Designing an antibody Fv against an antibiotic biosynthesis monooxygenase

How does an antibody grip a surface dominated by charged and polar side chains? Such groups are already well served by water, so a binder that covers them has to offer something in return. That is the problem at this largely helical, arginine-rich site on an antibiotic biosynthesis monooxygenase from Actinomycetota.

Target sequence: MQAAGVTDDSARVVTVFRSRLREDAGANGYYELTAKLDARARAMPGFVDAKTFTAADGERVTVVTFDNAEHQRAWGQDPEHREAQRRGREEFYSEYSISVCEERHRGVFRRG

Starting Fv: VH: QITLKESGPTLVKPTQTLTLTCTFSGFLIDTAGVWSSWIRQPPGKALEWLASIYRNDEKYYNPSLKSRLTVTKDTSKNQVVLTMTNMDPVDTATYYCARMDNFSFAYWGQGTLVTVSS VL: DIQMTQSPSSLSTSVGDRVTITCRASQDIFDDLAWYQQKPGKAPKLLIYDADTLESGVASRFSGSGSGTDFTFTISSLQPEDVATYFCQQGDDLSFTFGQGTKLEIK

Backbone model:
């Protein structure tokens, strides 16, 4: 467990966004807006990866990774991202949660 | 060390155009996540946001004043410029430039009092 | 426009007292609220952002709470140097409106 008050500025930052859409989210422009935001996030300094998963019960999870906290914070201050967050509360989501985490360890497996 | 400094005229006549410049030090204004803003405060009254500018020349204006305001930047001089047309005595105020972090104004210039009178 | 209404407009109290100032937004702004201190002739100083997060270097006697439309700013034990005007500011809709201020004085 990482000690309180200790940060590694070189650590990658992983944001886990869990959500459920309203039935009218698509009609309100959700998919068009999220495509625009995805492109904008990928153009940000320090962007590593983003992927959205949908569970069998319809819950969605988006995992976004930046190479450090400063770059993740810059994405949080983006005006189109901010406006999308506001619209999300009003027009797209019935619920959501956000966890912003410093990556302590990373392992990769691939079958050749 | 981050510093901001407003410069421009301190007295303008009604109907004239006000031009104010903010010079930023300690960071570059075209850095991702960096917002530059103008805010004014009439004597003894509340603060009023005027305009903000972000990287890629994205601009945001107070809707009640939008037709009178232009904000621009010169990245080579690390400066932001506010233009406000058709000045009136009610526009007498201290004008501040600011840097916005977390959609809150974390860094402020010292401010410059602009008096509008004939 | 999102209107911000502060209460009270002025307050006079004693050193060591707990001070509470409230701010109400005309619509839900989530936690997009900041608190500022301003002394005469000076620019505002940011104390709290995101409703409850203390700006770096700000004394721990300052705190904020609330979400949605109702927000509270607290000084746990008033010090002489806290005499100032305090403002809230919303940042939810990129139009950034401020409360009218609360003037705080010591009896």
């Amino acid at each position: 467990m990482q000690a309180a008050g200790v940060t590694d500025d070189s650590a990658r930052v992983v944001t886990v966004f869990r959500s459920r859409l309203r039935e009218d989210a698509g009609a309100n422009g959700y998919y068009e807006l999220t495509a625009k935001l995805d492109a904008r996030a990928r153009a940000m300094p320090g962007f590593v990866d983003a992927k959205t998963f949908t569970a069998a019960d319809g819950e969605r999870v988006t995992v976004v990774t930046f190479d450090n906290a400063e770059h993740q914070r810059a994405w949080g201050q983006d005006p189109e991202h901010r406006e999308a967050q506001r619209r999300g509360r009003e027009e797209f989501y019935s619920e959501y949660s956000i966890s912003v985490c410093e990556e302590r360890h990373r392992g990769v497996f691939r079958r050749g | 060390q981050i510093t901001l400094k407003e410069s421009g005229p301190t007295l303008v006549k009604p109907t004239q155009t006000l031009t104010l410049t903010c010079t930023f030090s300690g960071f570059l204004i075209d850095t991702a996540g960096v917002w530059s803003s103008w805010i004014r405060q009439p004597p003894g009254k509340a603060l009023e946001w005027l305009a903000s500018i972000y990287r890629n020349d994205e601009k945001y204006y107070n809707p009640s004043l939008k037709s009178r305001l232009t904000v621009t930047k010169d990245t080579s001089k690390n400066q932001v410029v506010l233009t406000m047309t058709n000045m009136d005595p009610v526009d007498t105020a201290t004008y501040y430039c600011a840097r916005m972090d977390n959609f809150s104004f974390a860094y402020w210039g010292q401010g410059t009092l602009v008096t509008v009178s004939s | 426009d999102i209107q911000m209404t502060q209460s009270p407009s002025s307050l006079s109290t004693s050193v060591g007292d707990r001070v509470t100032i409230t701010c109400r937004a005309s619509q839900d702004i989530f936690d997009d609220l900041a608190w500022y201190q301003q002394k005469p002739g000076k620019a505002p100083k940011l104390l709290i952002y995101d409703a409850d997060t203390l700006e770096s270097g700000v004394a721990s006697r300052f705190s904020g709470s609330g979400s949605g439309t109702d927000f509270t700013f607290t000084i746990s034990s008033l010090q002489p140097e806290d005499v100032a005007t305090y403002f809230c500011q919303q940042g939810d809709d990129l139009s950034f409106t401020f409360g009218q201020g609360t003037k705080l004085e010591i009896k």

Every structure here is modelled, and every change in binding is a computed judgement of the interface, not a measurement. Binder residues carry the prefix VH or VL, and residues without one belong to the target. Numbering runs sequentially along each chain, not by an antibody scheme. Each trial makes a mutation in the incumbent, the best design so far.

1. What does VH Y54→F do by removing a hydroxyl from CDR-H2? Computed binding goes down. The tyrosine rests against target P79, and the phenylalanine keeps that contact while also reaching D78. These contacts do not explain the drop, and the starting design remains the incumbent.

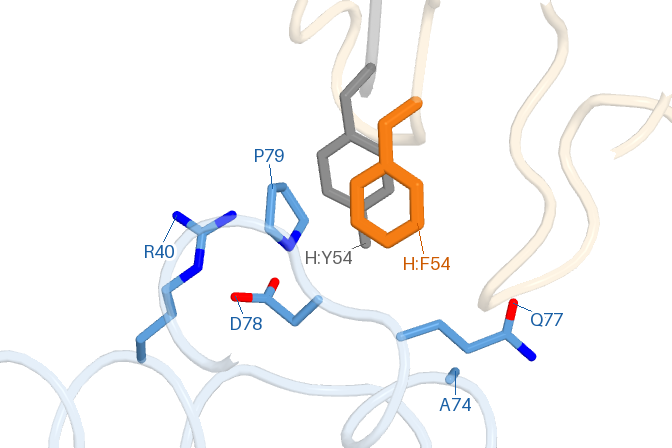
VH Y54→F, with the old side chain in gray, the new one in orange, and target R40, A74, Q77, D78 and P79 in blue. Only one of the repeated predictions is pictured each time, with dashes for its possible hydrogen bonds; the text goes by what most predictions agree on, which may be fewer bonds.

2. Does lengthening an acid in CDR-L1, with VL D32→E, make a difference? Computed binding stays about level. The aspartate lies against R82 and forms salt bridges with R82 and R89. Glutamate preserves the interactions with R82 but lets go of R89, so the extra reach brings no evident benefit, and the aspartate stays.

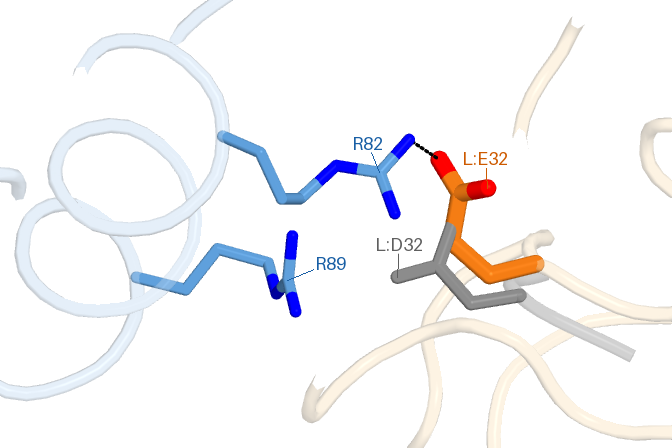
VL D32→E beside target R82 and R89.

3. What happens when VL F30→Q trades a CDR-L1 ring for an amide? The mutation lowers computed binding and is set aside. The phenylalanine lies along R89, while the glutamine still touches that arginine and adds hydrogen bonds to R89 and Y96. A ring may simply be the better partner for this arginine, since new hydrogen bonds must repay the cost of displacing water.

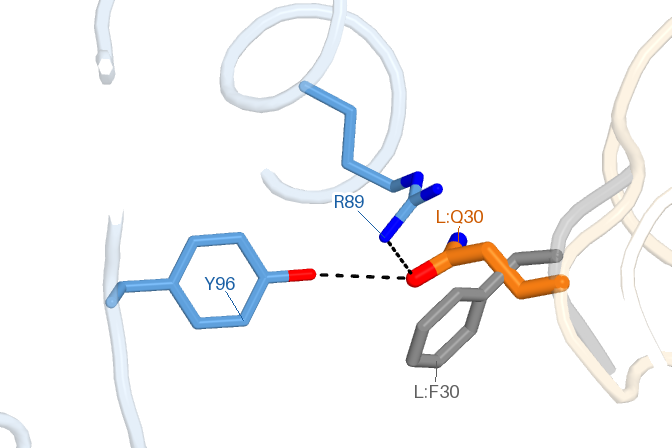
VL F30→Q with target R89 and Y96.

4. How does VH D101→F fare, putting a ring in place of a CDR-H3 acid? Computed binding falls, so the aspartate is retained. It only grazes R73 and Q77, whereas phenylalanine settles against Q77. The closer contact may not make up for removing a negative charge near R73.

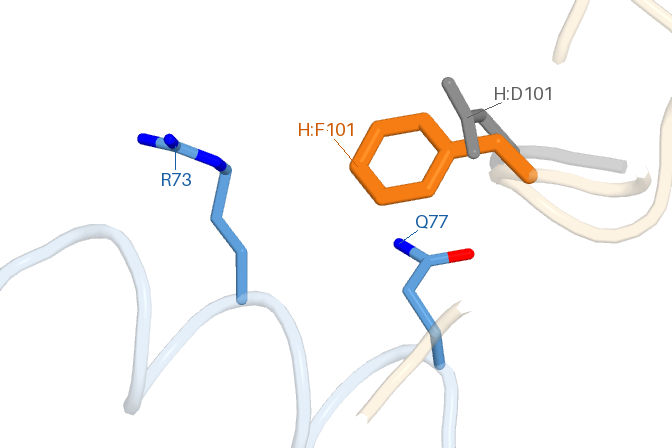
VH D101→F near target R73 and Q77.

5. What comes of VH M100→L, a swap between hydrophobic residues in CDR-H3? Computed binding goes up. Methionine hardly reaches Q77, but with leucine the backbone at this position hydrogen-bonds to it. The VH F103 backbone does so too, and VH W35 closes against Q77, while the VH E58 salt bridge to R40 and the VH Y60 contact with P79 are lost. The branched side chain probably acts indirectly, by seating the loop around Q77. This design becomes the incumbent.

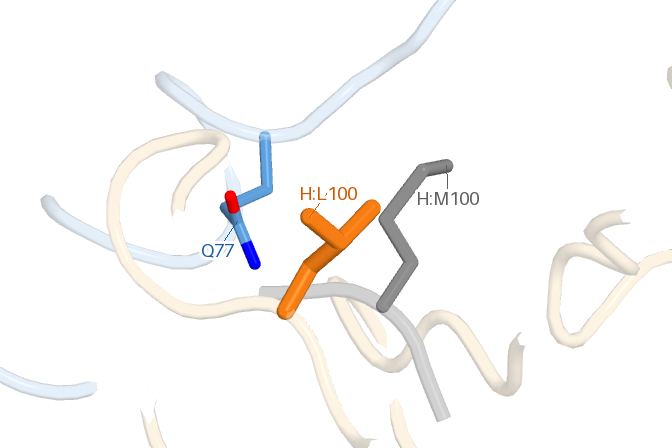
VH M100→L next to target Q77.

6. With VH L100 in place, what does VH Y54→F do? Computed binding drops sharply, and the tyrosine stays. Either ring touches P79, but contacts shift elsewhere. VH E58 regains R40 and VH Y60 regains P79, while Q77 loses its packing against VH W35 and its hydrogen bonds with the VH L100 and VH F103 backbones. Undoing the arrangement around Q77 is a plausible cause of the loss.

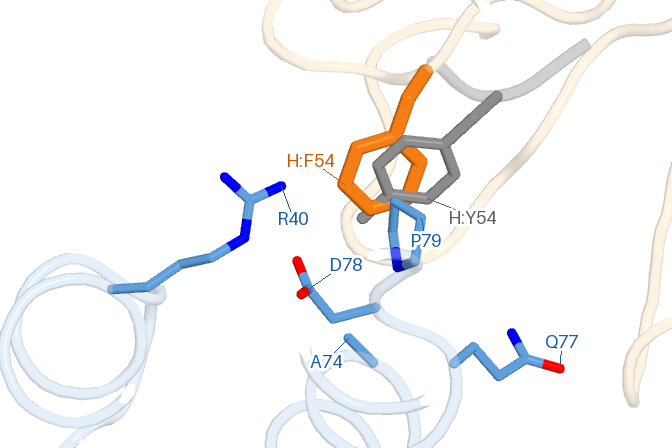
VH Y54→F among target R40, A74, Q77, D78 and P79.

7. What if VH R55→W replaces a positive charge in CDR-H2 with a broad ring? Computed binding rises, and the mutation joins VH L100 in the incumbent. The arginine has no stable partner on the target, whereas tryptophan leans on P45. Its neighbour VH Y54 now meets Q77 and D78 and hydrogen-bonds to the D78 backbone, and VH E58 is no longer close to the like-charged E80. These changes appear to outweigh losing the VH F103 backbone bond to Q77 and a contact between VL F30 and Y96. Proline offers a nonpolar face that suits an aromatic ring.

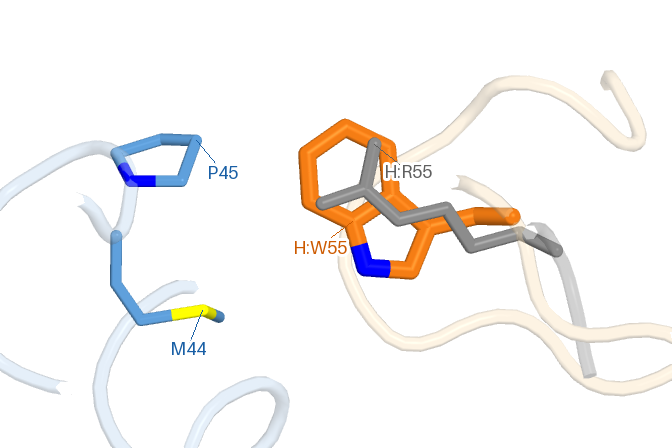
VH R55→W beside target M44 and P45.

8. Does VL D32→E matter in an incumbent carrying VH W55 and VH L100? There is no clear change in computed binding. Again glutamate holds R82 but gives up the salt bridge that aspartate makes with R89. Either acid seems adequate, and the incumbent keeps aspartate.

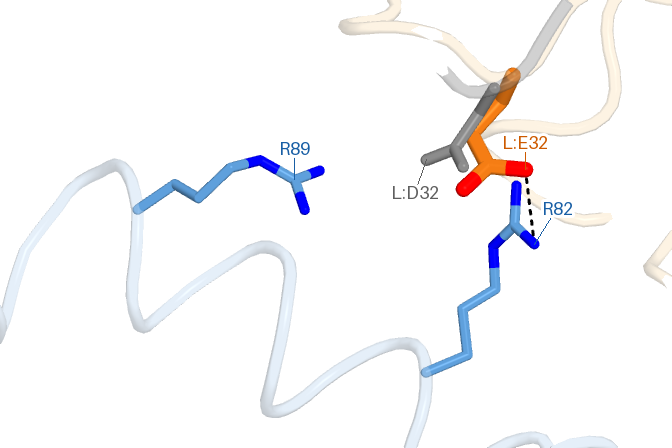
VL D32→E with target R82 and R89.

9. What about VH D101→E, which keeps the charge and adds a methylene? Computed binding is essentially unchanged. Aspartate brushes R73 and Q77, and glutamate brushes only Q77. Neither engages the target firmly in these models, and the mutation is not adopted.

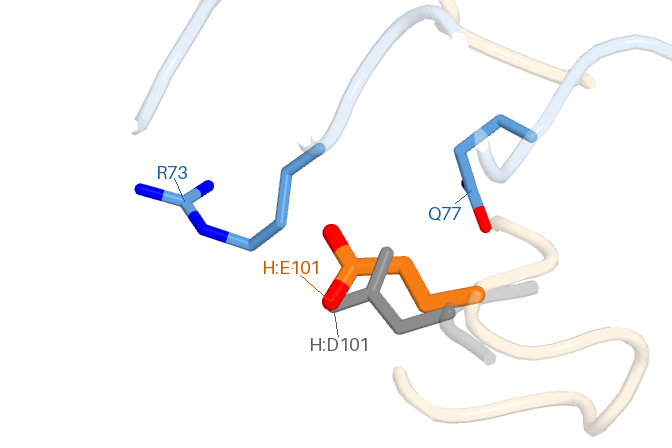
VH D101→E near target R73 and Q77.

10. How does VH Y54→F behave with tryptophan next door? This time computed binding goes up, and the mutation is carried forward. Phenylalanine gives up the hydrogen bond to the D78 backbone but still covers Q77, D78 and P79, and VH W55 extends its contact to M44. Only VH R55→W separates this background from that of trial 6, so the effect of removing the hydroxyl depends on that neighbour. Perhaps the adjacent rings settle more easily against the target without it.

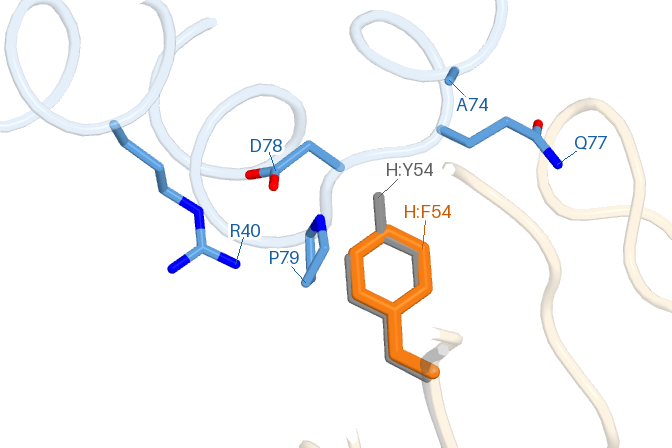
VH Y54→F with target R40, A74, Q77, D78 and P79.

11. Now that VH F54 is in the incumbent, what does VH D101→E bring? Computed binding holds roughly steady. Here aspartate forms a salt bridge with R73, while glutamate only skims R73 and Q77, and VL D92 ends up near the like-charged E90. The salt bridge apparently contributes little by itself, but nothing is gained and aspartate remains.

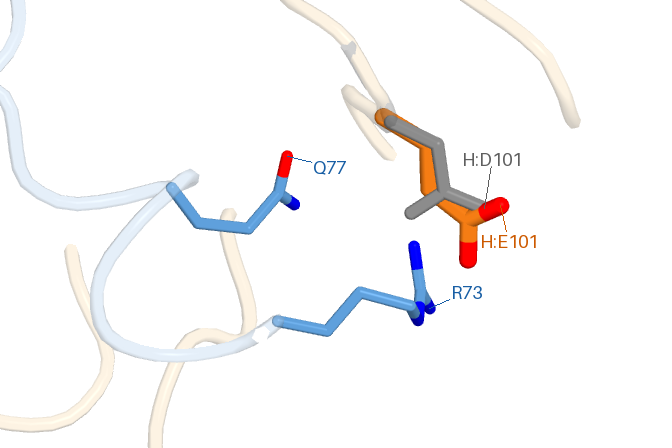
VH D101→E alongside target R73 and Q77.

12. What follows when VH A32→I enlarges a small CDR-H1 side chain? Computed binding declines, and the mutation is dropped. Alanine sits against P45, and isoleucine touches A74 as well. However, VH W55 loses M44 and VL D92 comes close to E90, which suggests that the added bulk disturbs the fit elsewhere.

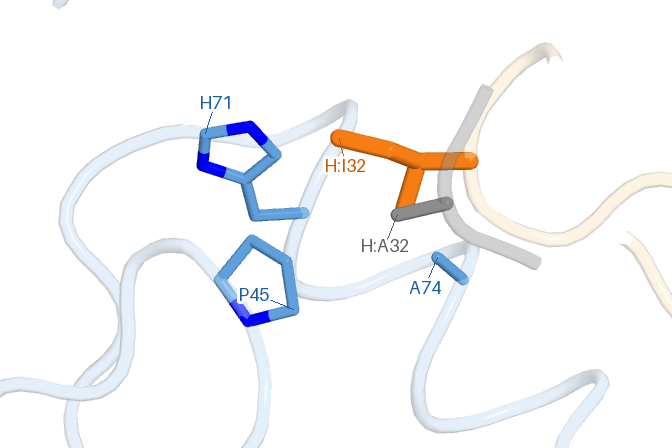
VH A32→I with target P45, H71 and A74.

13. And what of a polar residue at the same spot, VH A32→N? It too sends computed binding down. Asparagine keeps alanine's contact with P45 and adds A74, with the same loss between VH W55 and M44 and the same approach of VL D92 to E90. Since polar and nonpolar replacements behave alike, size is the likelier problem. Alanine stays.

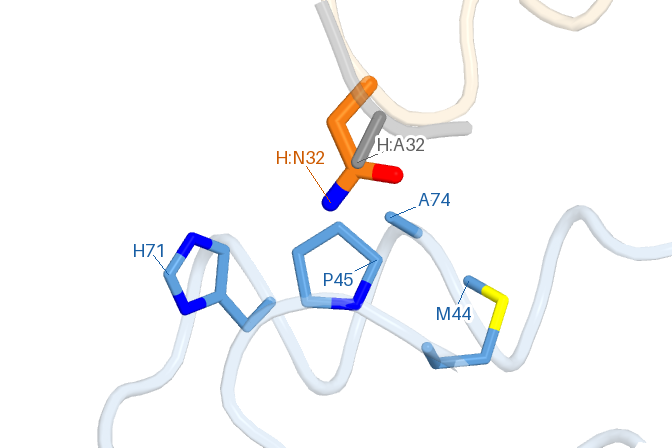
VH A32→N with target M44, P45, H71 and A74.

14. What is the effect of VH F103→D, which exchanges a CDR-H3 ring for an acid? Computed binding goes down steeply, leaving the incumbent in place. Phenylalanine presses against Q77 and R82, and aspartate replaces that packing with a salt bridge to R82. VH D101 gains a hydrogen bond to Q77, but VL D32 loses its salt bridge with R89 and the VL G91 backbone loses its bond to R82. The new acid may compete for an arginine that VL already serves, while leaving the ring's space unfilled.

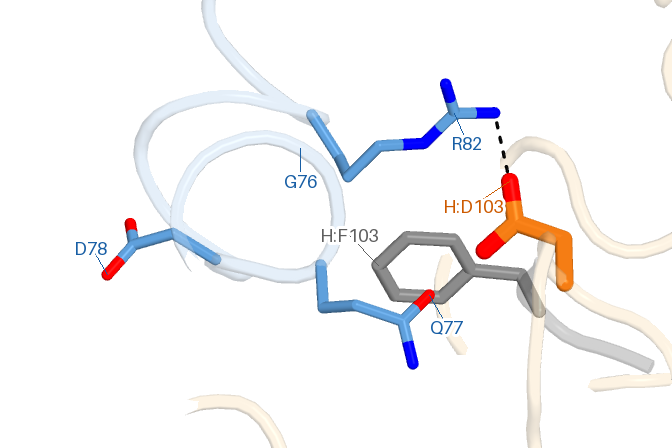
VH F103→D among target G76, Q77, D78 and R82.

15. How does CDR-H1 respond to VH G33→W, a jump from the smallest residue to the largest? The result is a large fall in computed binding, and glycine is kept. Its backbone hydrogen bond to Q77 survives the mutation, and tryptophan adds contacts with E70 and A74. Yet Q77 loses its packing with VH W35 and its bond to the VH L100 backbone, and VH W55 parts from M44. The bulky ring probably wedges the surrounding loops out of position.

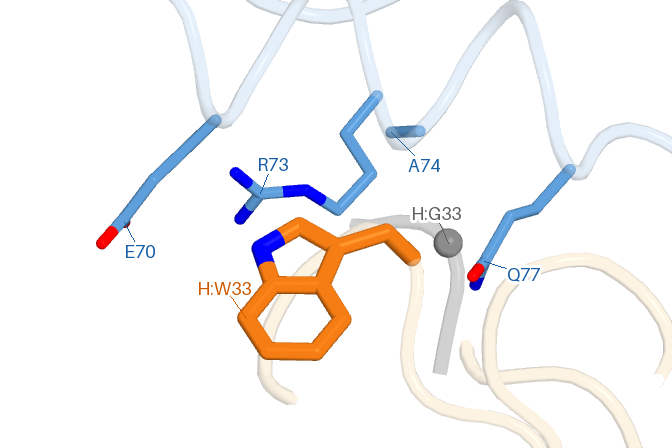
VH G33→W with target E70, R73, A74 and Q77.

The best design overall is the incumbent from trial 10, carrying VH Y54→F, VH R55→W and VH M100→L with VL unchanged. Its computed binding is far above that of the start, and its interface is predicted with confidence.

Final Fv: VH: QITLKESGPTLVKPTQTLTLTCTFSGFLIDTAGVWSSWIRQPPGKALEWLASIFWNDEKYYNPSLKSRLTVTKDTSKNQVVLTMTNMDPVDTATYYCARLDNFSFAYWGQGTLVTVSS VL: DIQMTQSPSSLSTSVGDRVTITCRASQDIFDDLAWYQQKPGKAPKLLIYDADTLESGVASRFSGSGSGTDFTFTISSLQPEDVATYFCQQGDDLSFTFGQGTKLEIK

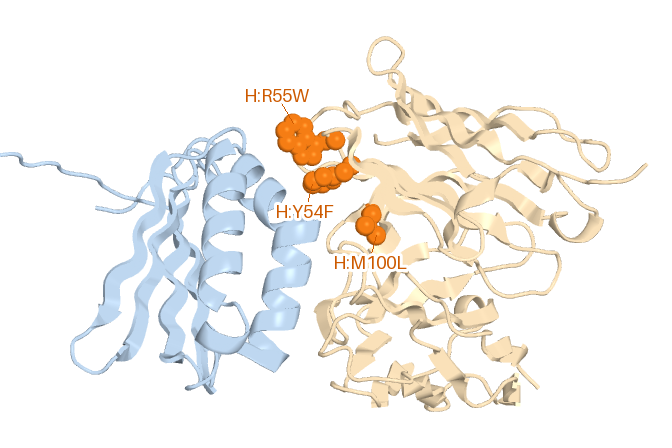
The whole final complex, with the target in pale blue, the binder in pale orange and the side chains that differ from the start as orange spheres.

So what does this target want from a binder? The predictions favor a close fit around Q77, with backbone hydrogen bonds from VH G33, VH L100 and VH N102 and aromatic cover from VH W35, VH F54 and VH F103. Leucine is preferred to methionine at VH 100. They also favor tryptophan at VH 55 against M44 and P45, and phenylalanine at VH 54 only once that tryptophan is present.

Along the arginines R82, R86 and R89, the models pair rings with acids. VH F103 and VL F30 supply the rings, either acid serves at VL 32, and VL D92 adds a salt bridge, though no trial tests it. An acid is also preferred to a ring at VH 101, near R73. The predictions argue against enlarging VH A32 or VH G33, and against trading the rings that face arginine for polar groups, even when the replacement gains a hydrogen bond or salt bridge.